# Side-chain requirements of a minibinder against the nitrogen regulatory protein P-II

The surface covered by the binder was a largely hydrophobic face of the β-sheet of bacterial nitrogen regulatory protein P-II, together with neighbouring loops and the acidic C-terminal tail. A 75-residue minibinder lay across it with its first helix and adjoining strands. All structures and binding effects were computed, not measured, and may be mistaken.

Target sequence: MAEMQMVLIVCDAGVTARVTEIINEAGAPGYTVLHDATGKGESGPRENTPIWPGLNSVILCAVPADCVPNIREGLDALRKQRSARHLPLKMFVWALEEAH

Starting binder sequence: SSKGAKLIPQLKLPFMDISIYREGDRAKLVVRLKDERAKKHAEEIAQALVNAYKSMGYKSVEVENEGDYYLKVSV

A model of the two together, with the target as the first chain:
Amino acid sequence: MAEMQMVLIVCDAGVTARVTEIINEAGAPGYTVLHDATGKGESGPRENTPIWPGLNSVILCAVPADCVPNIREGLDALRKQRSARHLPLKMFVWALEEAH
Amino acid sequence: SSKGAKLIPQLKLPFMDISIYREGDRAKLVVRLKDERAKKHAEEIAQALVNAYKSMGYKSVEVENEGDYYLKVSV
Repeated sequence: MAEMQMVLIVCDAGVTARVTEIINEAGAPGYTVLHDATGKGESGPRENTPIWPGLNSVILCAVPADCVPNIREGLDALRKQRSARHLPLKMFVWALEEAH
Repeated sequence: SSKGAKLIPQLKLPFMDISIYREGDRAKLVVRLKDERAKKHAEEIAQALVNAYKSMGYKSVEVENEGDYYLKVSV
């Protein structure tokens, strides 16, 4: 039985902070946030801030399976708030199968 | 066939498709970038997935690019 799950969340930048709070409150041991950084500062070599429609943040976390229901419940509650009902907020979950 | 077992259903994001296969004690990440403007974002996602599967004990994670764009990922 797979104990660890990968959770990938795609959300609007405006809710990223709340999503990371939900993940932490659910007991996740850690997470990675990948921002669609839109800054227009000095160009680094070959790095500009790309923009694509509909997504501003991707969050990945590998969590014990016990955390997933709490994350899902928190995201469901967030989706029901009027300020967030129309914003992108999607969750993908799959078992992280261990190599043997 | 010689293809490994599919580890996930294909993930279809607006700017990339992702499939992950198990090949013995290795994993293969198959990615297709659909929007060149999102290349850096897609590379960061692919890199995070490579790191996650390495942490699960796979000896290596191969990255295969589909389509016209190449994603630079350290494996």

Each variant was made from, and compared with, the best design so far, called the template. All mutations were in the binder.

## 1. P14E and I20L

Predicted binding was unchanged by P14E with I20L. Binder Pro14, in a loop, had rested against target Trp52, while Ile20, on the second strand, had only grazed target Trp94. Neither replacement kept a consistent contact, and binder Leu49 lost touch with target Leu60. These contacts appeared dispensable, but the starting design remained the template.

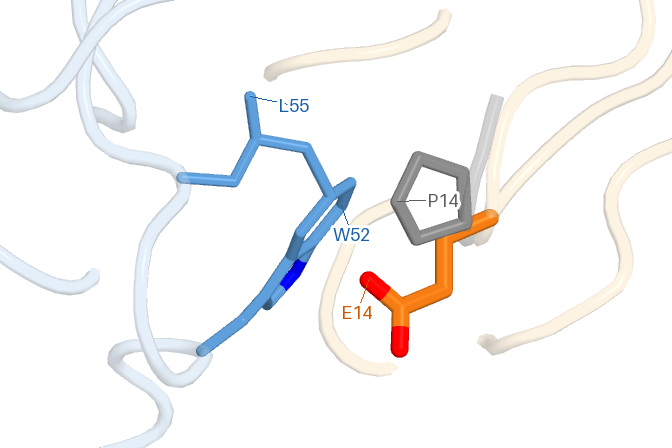
P14E near target Trp52 and Leu55, with the old side chain in gray, the new one in orange and target residues in blue. Only one of the repeated predictions is pictured each time, with dashes for its possible hydrogen bonds; only those that persist from model to model count as bonds in the text.

## 2. L11Q

The L11Q variant was predicted to bind worse. Leu11, on the binder's first strand, had lain against target Phe92 and Trp94; with glutamine, the binder could not be placed reliably. A polar amide is costly to bury against aromatic rings, which probably explains the preference for leucine.

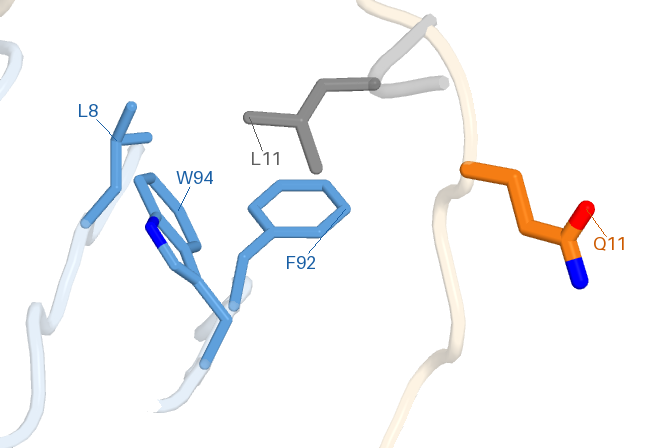
L11Q superimposed on the template's pose, with target Leu8, Phe92 and Trp94.

## 3. I45D and L49I

Together, I45D and L49I reduced predicted binding and left the binding mode uncertain. In the binder's first helix, Ile45 had covered target Leu34 and Val58, and Leu49 had met target Leu60 and Trp94. A carboxylate on this nonpolar patch was the likelier problem, although the change in branching at position 49 may have contributed.

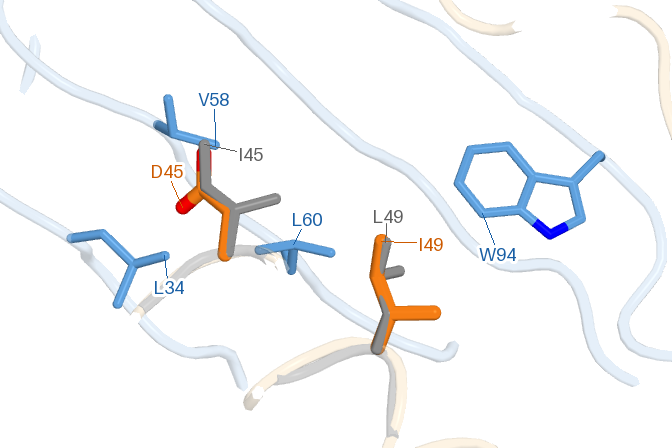
I45D and L49I overlaid on the template's pose, with target Leu34, Val58, Leu60 and Trp94.

## 4. P9Q and E44Q

With P9Q and E44Q, predicted binding improved. Gln9, on the first strand, reached target Trp94, which proline had not consistently touched, while helical Gln44 kept the glutamate's contact with target Leu34. Binder Leu7 and Ile8 lost their contacts with target Glu97 and Trp94, respectively. Removing proline may have let the strand settle differently, but the mutations were not separated here. This variant became the template.

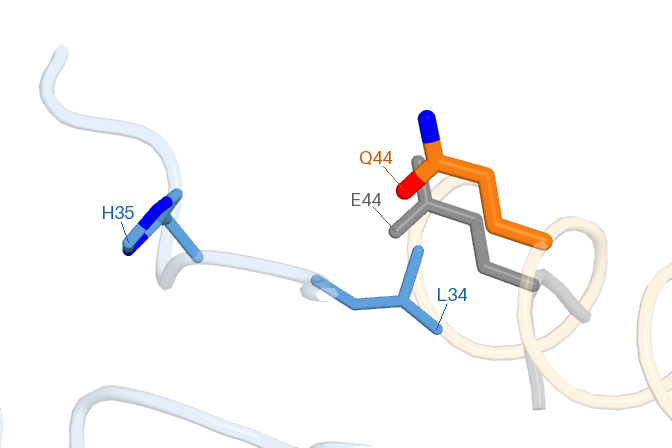
E44Q beside target Leu34 and His35.

## 5. R22E and L49M

Predicted binding was much weaker with R22E and L49M, and no dependable arrangement of the complex emerged. Arg22, on the binder's second strand, had formed a salt bridge with target Glu97 and hydrogen bonds to the backbone of target Glu98 and Ala99. Glutamate would instead be repelled by this acidic tail. Whether methionine could replace Leu49 against target Leu60 and Trp94 remained unresolved.

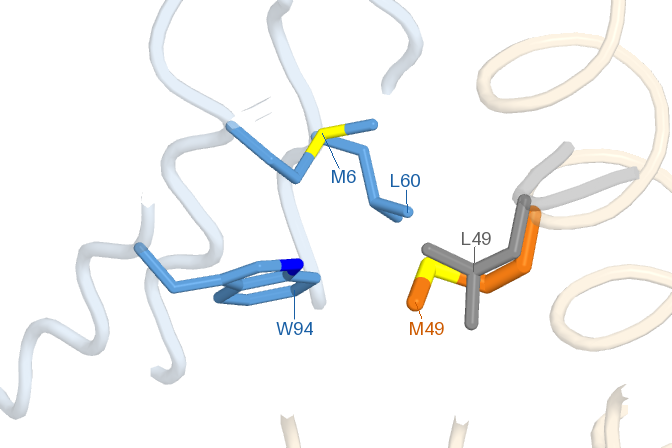
L49M laid over the template's pose, with target Met6, Leu60 and Trp94.

## 6. L49V and Y58H

The variant carrying L49V and Y58H scored below the template. The shorter Val49 still touched target Trp94 but no longer reached Leu60. His58, in a binder loop, preserved the tyrosine's hydrogen bond to the backbone of target Glu97 and its contact with Ala99, while binder Arg22 lost its bond to the target's Glu98 backbone. Poorer hydrophobic filling was a plausible cause, though either mutation could have been responsible.

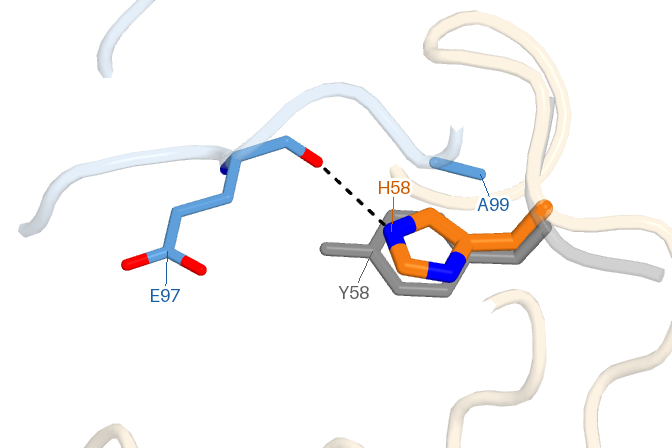
Y58H next to target Glu97 and Ala99.

## 7. I45P and Y58D

Combining I45P with Y58D was predicted to be very harmful, and the binder's position became uncertain. Proline would tend to distort the helix where Ile45 had met target Leu34 and Val58. Aspartate would put a negative charge where Tyr58 had bonded to the acidic tail. Either could account for the loss.

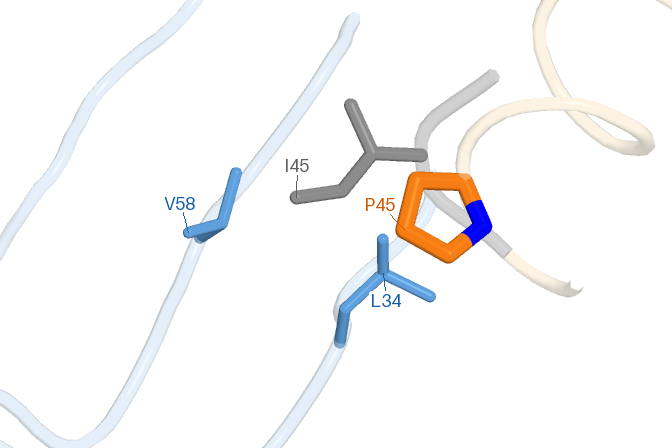
I45P superimposed on the template's pose, with target Leu34 and Val58.

## 8. R37Y and Y58H

R37Y with Y58H was predicted to bind worse. Binder Arg37, in a loop, had leaned on target Ile51, whereas tyrosine found no lasting partner. His58 again kept the contacts with target Glu97 and Ala99. Its presence in both this variant and variant 6 cast suspicion on histidine, but its contacts offered no explanation and it was never tested alone.

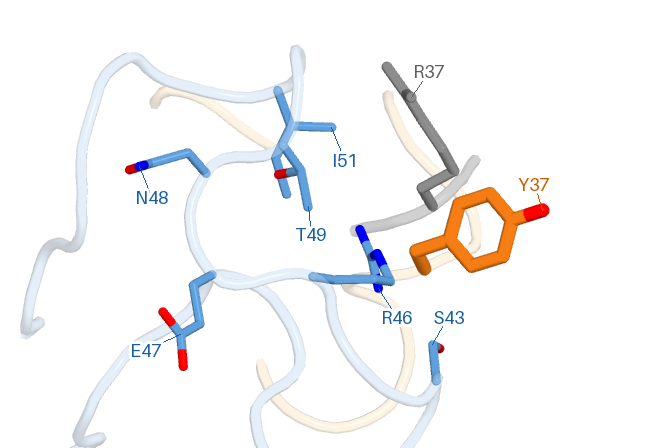
R37Y near target Arg46, Glu47, Thr49 and Ile51.

## 9. R22E

On its own, R22E greatly reduced predicted binding, again leaving no reliable placement. This mutation was therefore sufficient to explain variant 5. Reversing the charge presumably turned attraction to target Glu97 into repulsion and removed the hydrogen-bond donors that had held the tail's backbone.

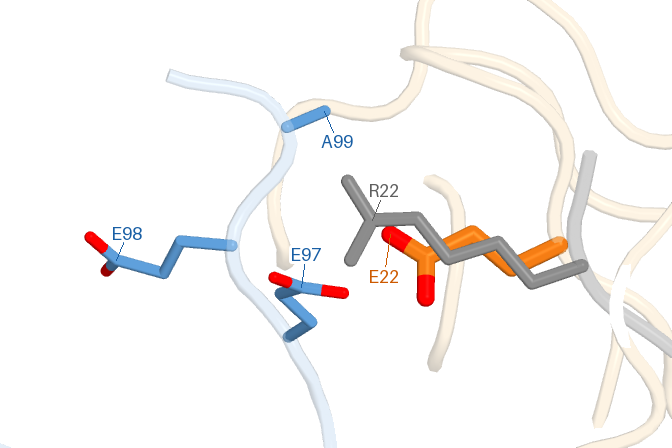
R22E facing target Glu97, Glu98 and Ala99.

## 10. H41L and M56A

Predicted binding was much stronger with H41L and M56A, both in the first helix. Leu41 retained the histidine's contacts with target Leu34 and Asp36, and exchanged His35 for Val58. Ala56 gave up the methionine's contacts with target Met4 and Glu98 but kept Leu96 and the backbone hydrogen bond with Ala99. Binder Ala52 now touched target Met6, while Arg22 lost its bond to the target's Glu98 backbone.

Leucine may have suited the nonpolar sheet better, and alanine may have let the helix sit closer; their contributions were not separated. Both were carried into the new template.

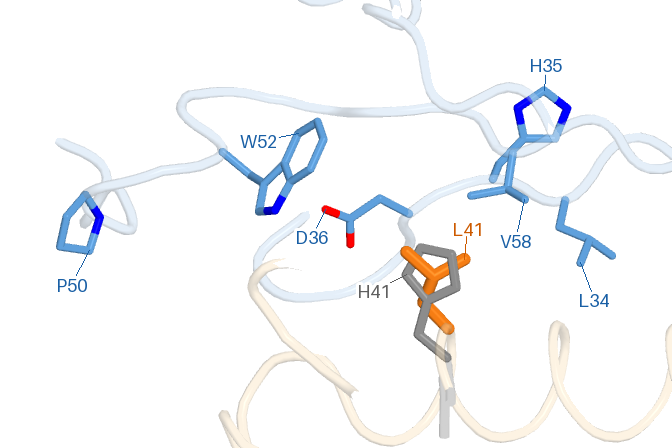
H41L among target Leu34, His35, Asp36 and Val58.

## 11. A38R and Y58F

A38R with Y58F left predicted binding unchanged. Binder Ala38, in a loop, had lacked a stable partner; arginine formed a salt bridge with target Asp36 and a hydrogen bond to the backbone of Gly54. Phe58, lacking the hydroxyl, lost the bond to the backbone of target Glu97 but still touched Ala99. Binder Arg22 gained a bond to that backbone, and Leu13 reached target Val10. Gains and losses may have cancelled, and the template was kept.

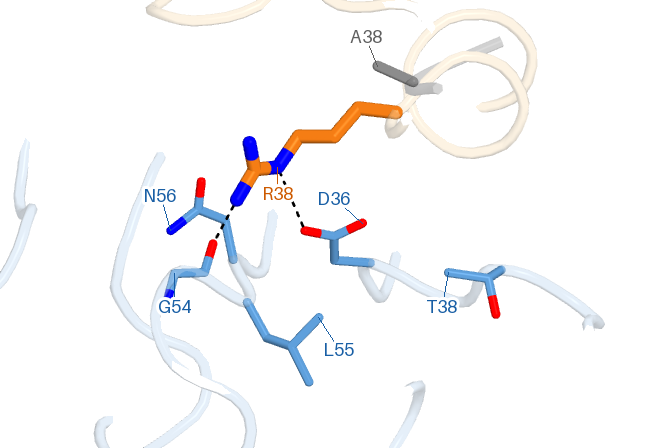
A38R with target Asp36, Thr38, Gly54 and Asn56.

## 12. A38R

Introduced alone, A38R was predicted to be helpful. Arginine again lay against target Asp36 and formed a salt bridge beyond alanine's reach, the probable source of the gain. The comparison with variant 11 implied that Y58F had offset this benefit, perhaps through its missing hydroxyl. The template now included Arg38.

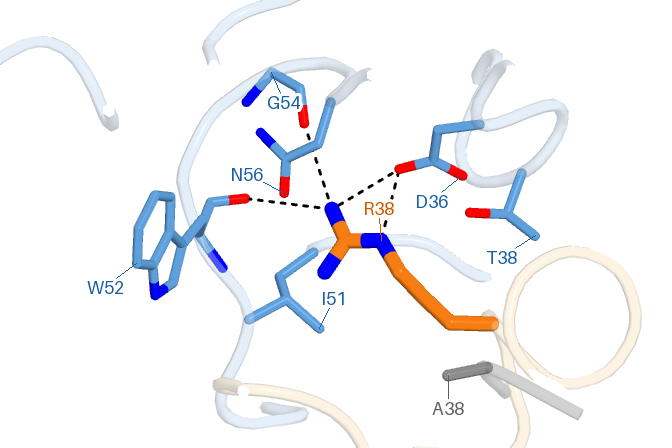
A38R near target Asp36, Trp52, Gly54 and Asn56.

## 13. Q44E

The reversion Q44E was predicted to be harmless, but brought no gain and was not retained. Both side chains touched target Leu34, suggesting that charge mattered little here. This pointed to P9Q as the useful mutation in variant 4, although the background had since changed.

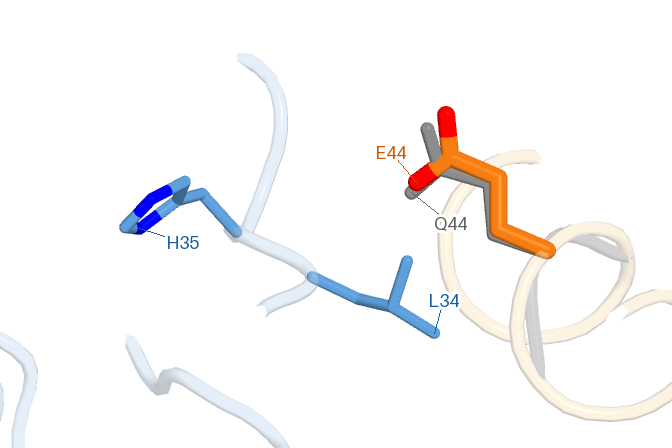
Q44E alongside target Leu34 and His35.

## 14. D25V and D35Y

The loop mutations D25V and D35Y scored level with the template. Val25 sat against target Ala99, which aspartate had only brushed, and neither residue at binder position 35 engaged the target consistently. Binder Arg38 gained a hydrogen bond to target Asn56. These peripheral additions apparently counted for little, and neither mutation was kept.

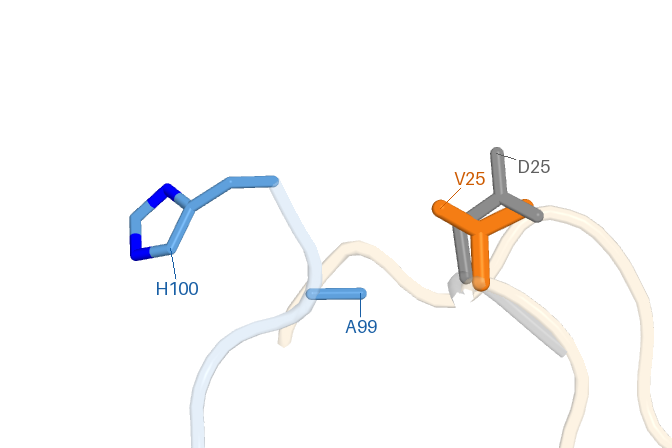
D25V beside target Ala99 and His100.

## 15. R37N and R38A

Predicted binding was reduced by R37N with R38A. Arg37 had only skimmed target Thr38, and asparagine formed a hydrogen bond to target Arg46. Ala38, however, lost the salt bridge with target Asp36. Given variant 12, that loss was the likelier cause.

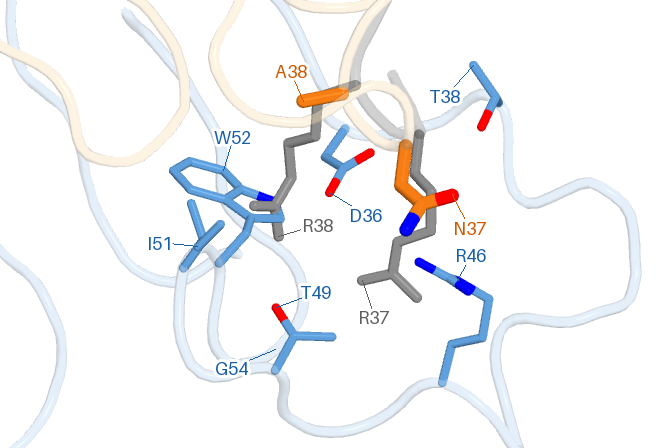
R37N and R38A with target Asp36, Thr38 and Arg46.

## 16. Q9Y

Q9Y made no appreciable difference to predicted binding and was not adopted. Tyrosine, like glutamine, lay against target Trp94, and binder Ala56 gained contact with target Glu98. The aromatic ring seemingly offered no advantage over the amide.

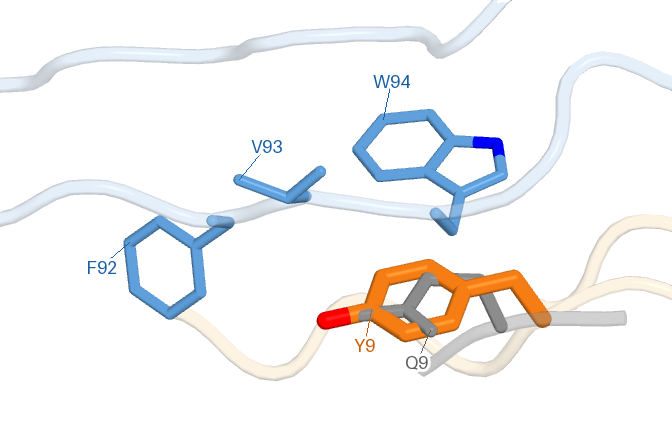
Q9Y near target Phe92, Val93 and Trp94.

## The final design and the target's preferences

The best design was variant 12, carrying P9Q, A38R, H41L, E44Q and M56A. It was predicted to bind far better than the starting design, with a confidently modelled interface.

Final binder sequence: SSKGAKLIQQLKLPFMDISIYREGDRAKLVVRLKDERRKKLAEQIAQALVNAYKSAGYKSVEVENEGDYYLKVSV

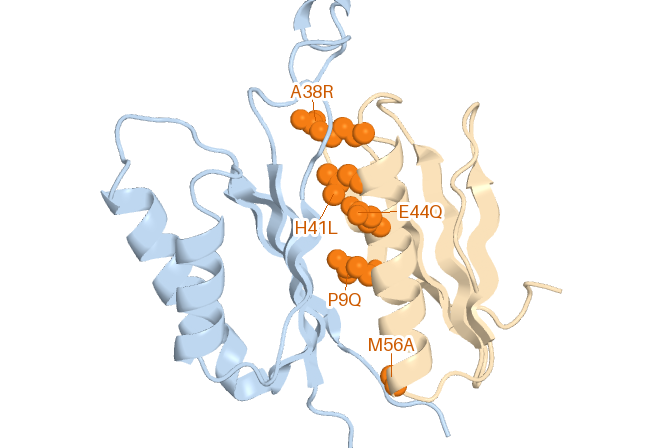
The final complex, with the target in pale blue, the binder in pale orange and side chains that differ from the start as orange spheres.

The predictions favoured a hydrophobic centre: binder Leu11 against target Phe92 and Trp94, Leu41 and Ile45 over target Leu34 and Val58, and Leu49 against target Leu60 and Trp94. Leu41 was favoured in combination with a small Ala56, while the evidence for Ile45 and Leu49 came only from double mutants.

Around this centre, they favoured binder Arg22 opposite target Glu97, Arg38 opposite target Asp36, and tyrosine at position 58 to bond with the tail's backbone. Position 9 accepted glutamine or tyrosine, and position 44 glutamine or glutamate. The changes to avoid, by these predictions, were a negative charge facing the acidic tail, polar side chains in the hydrophobic centre and, probably, proline within the binding helix.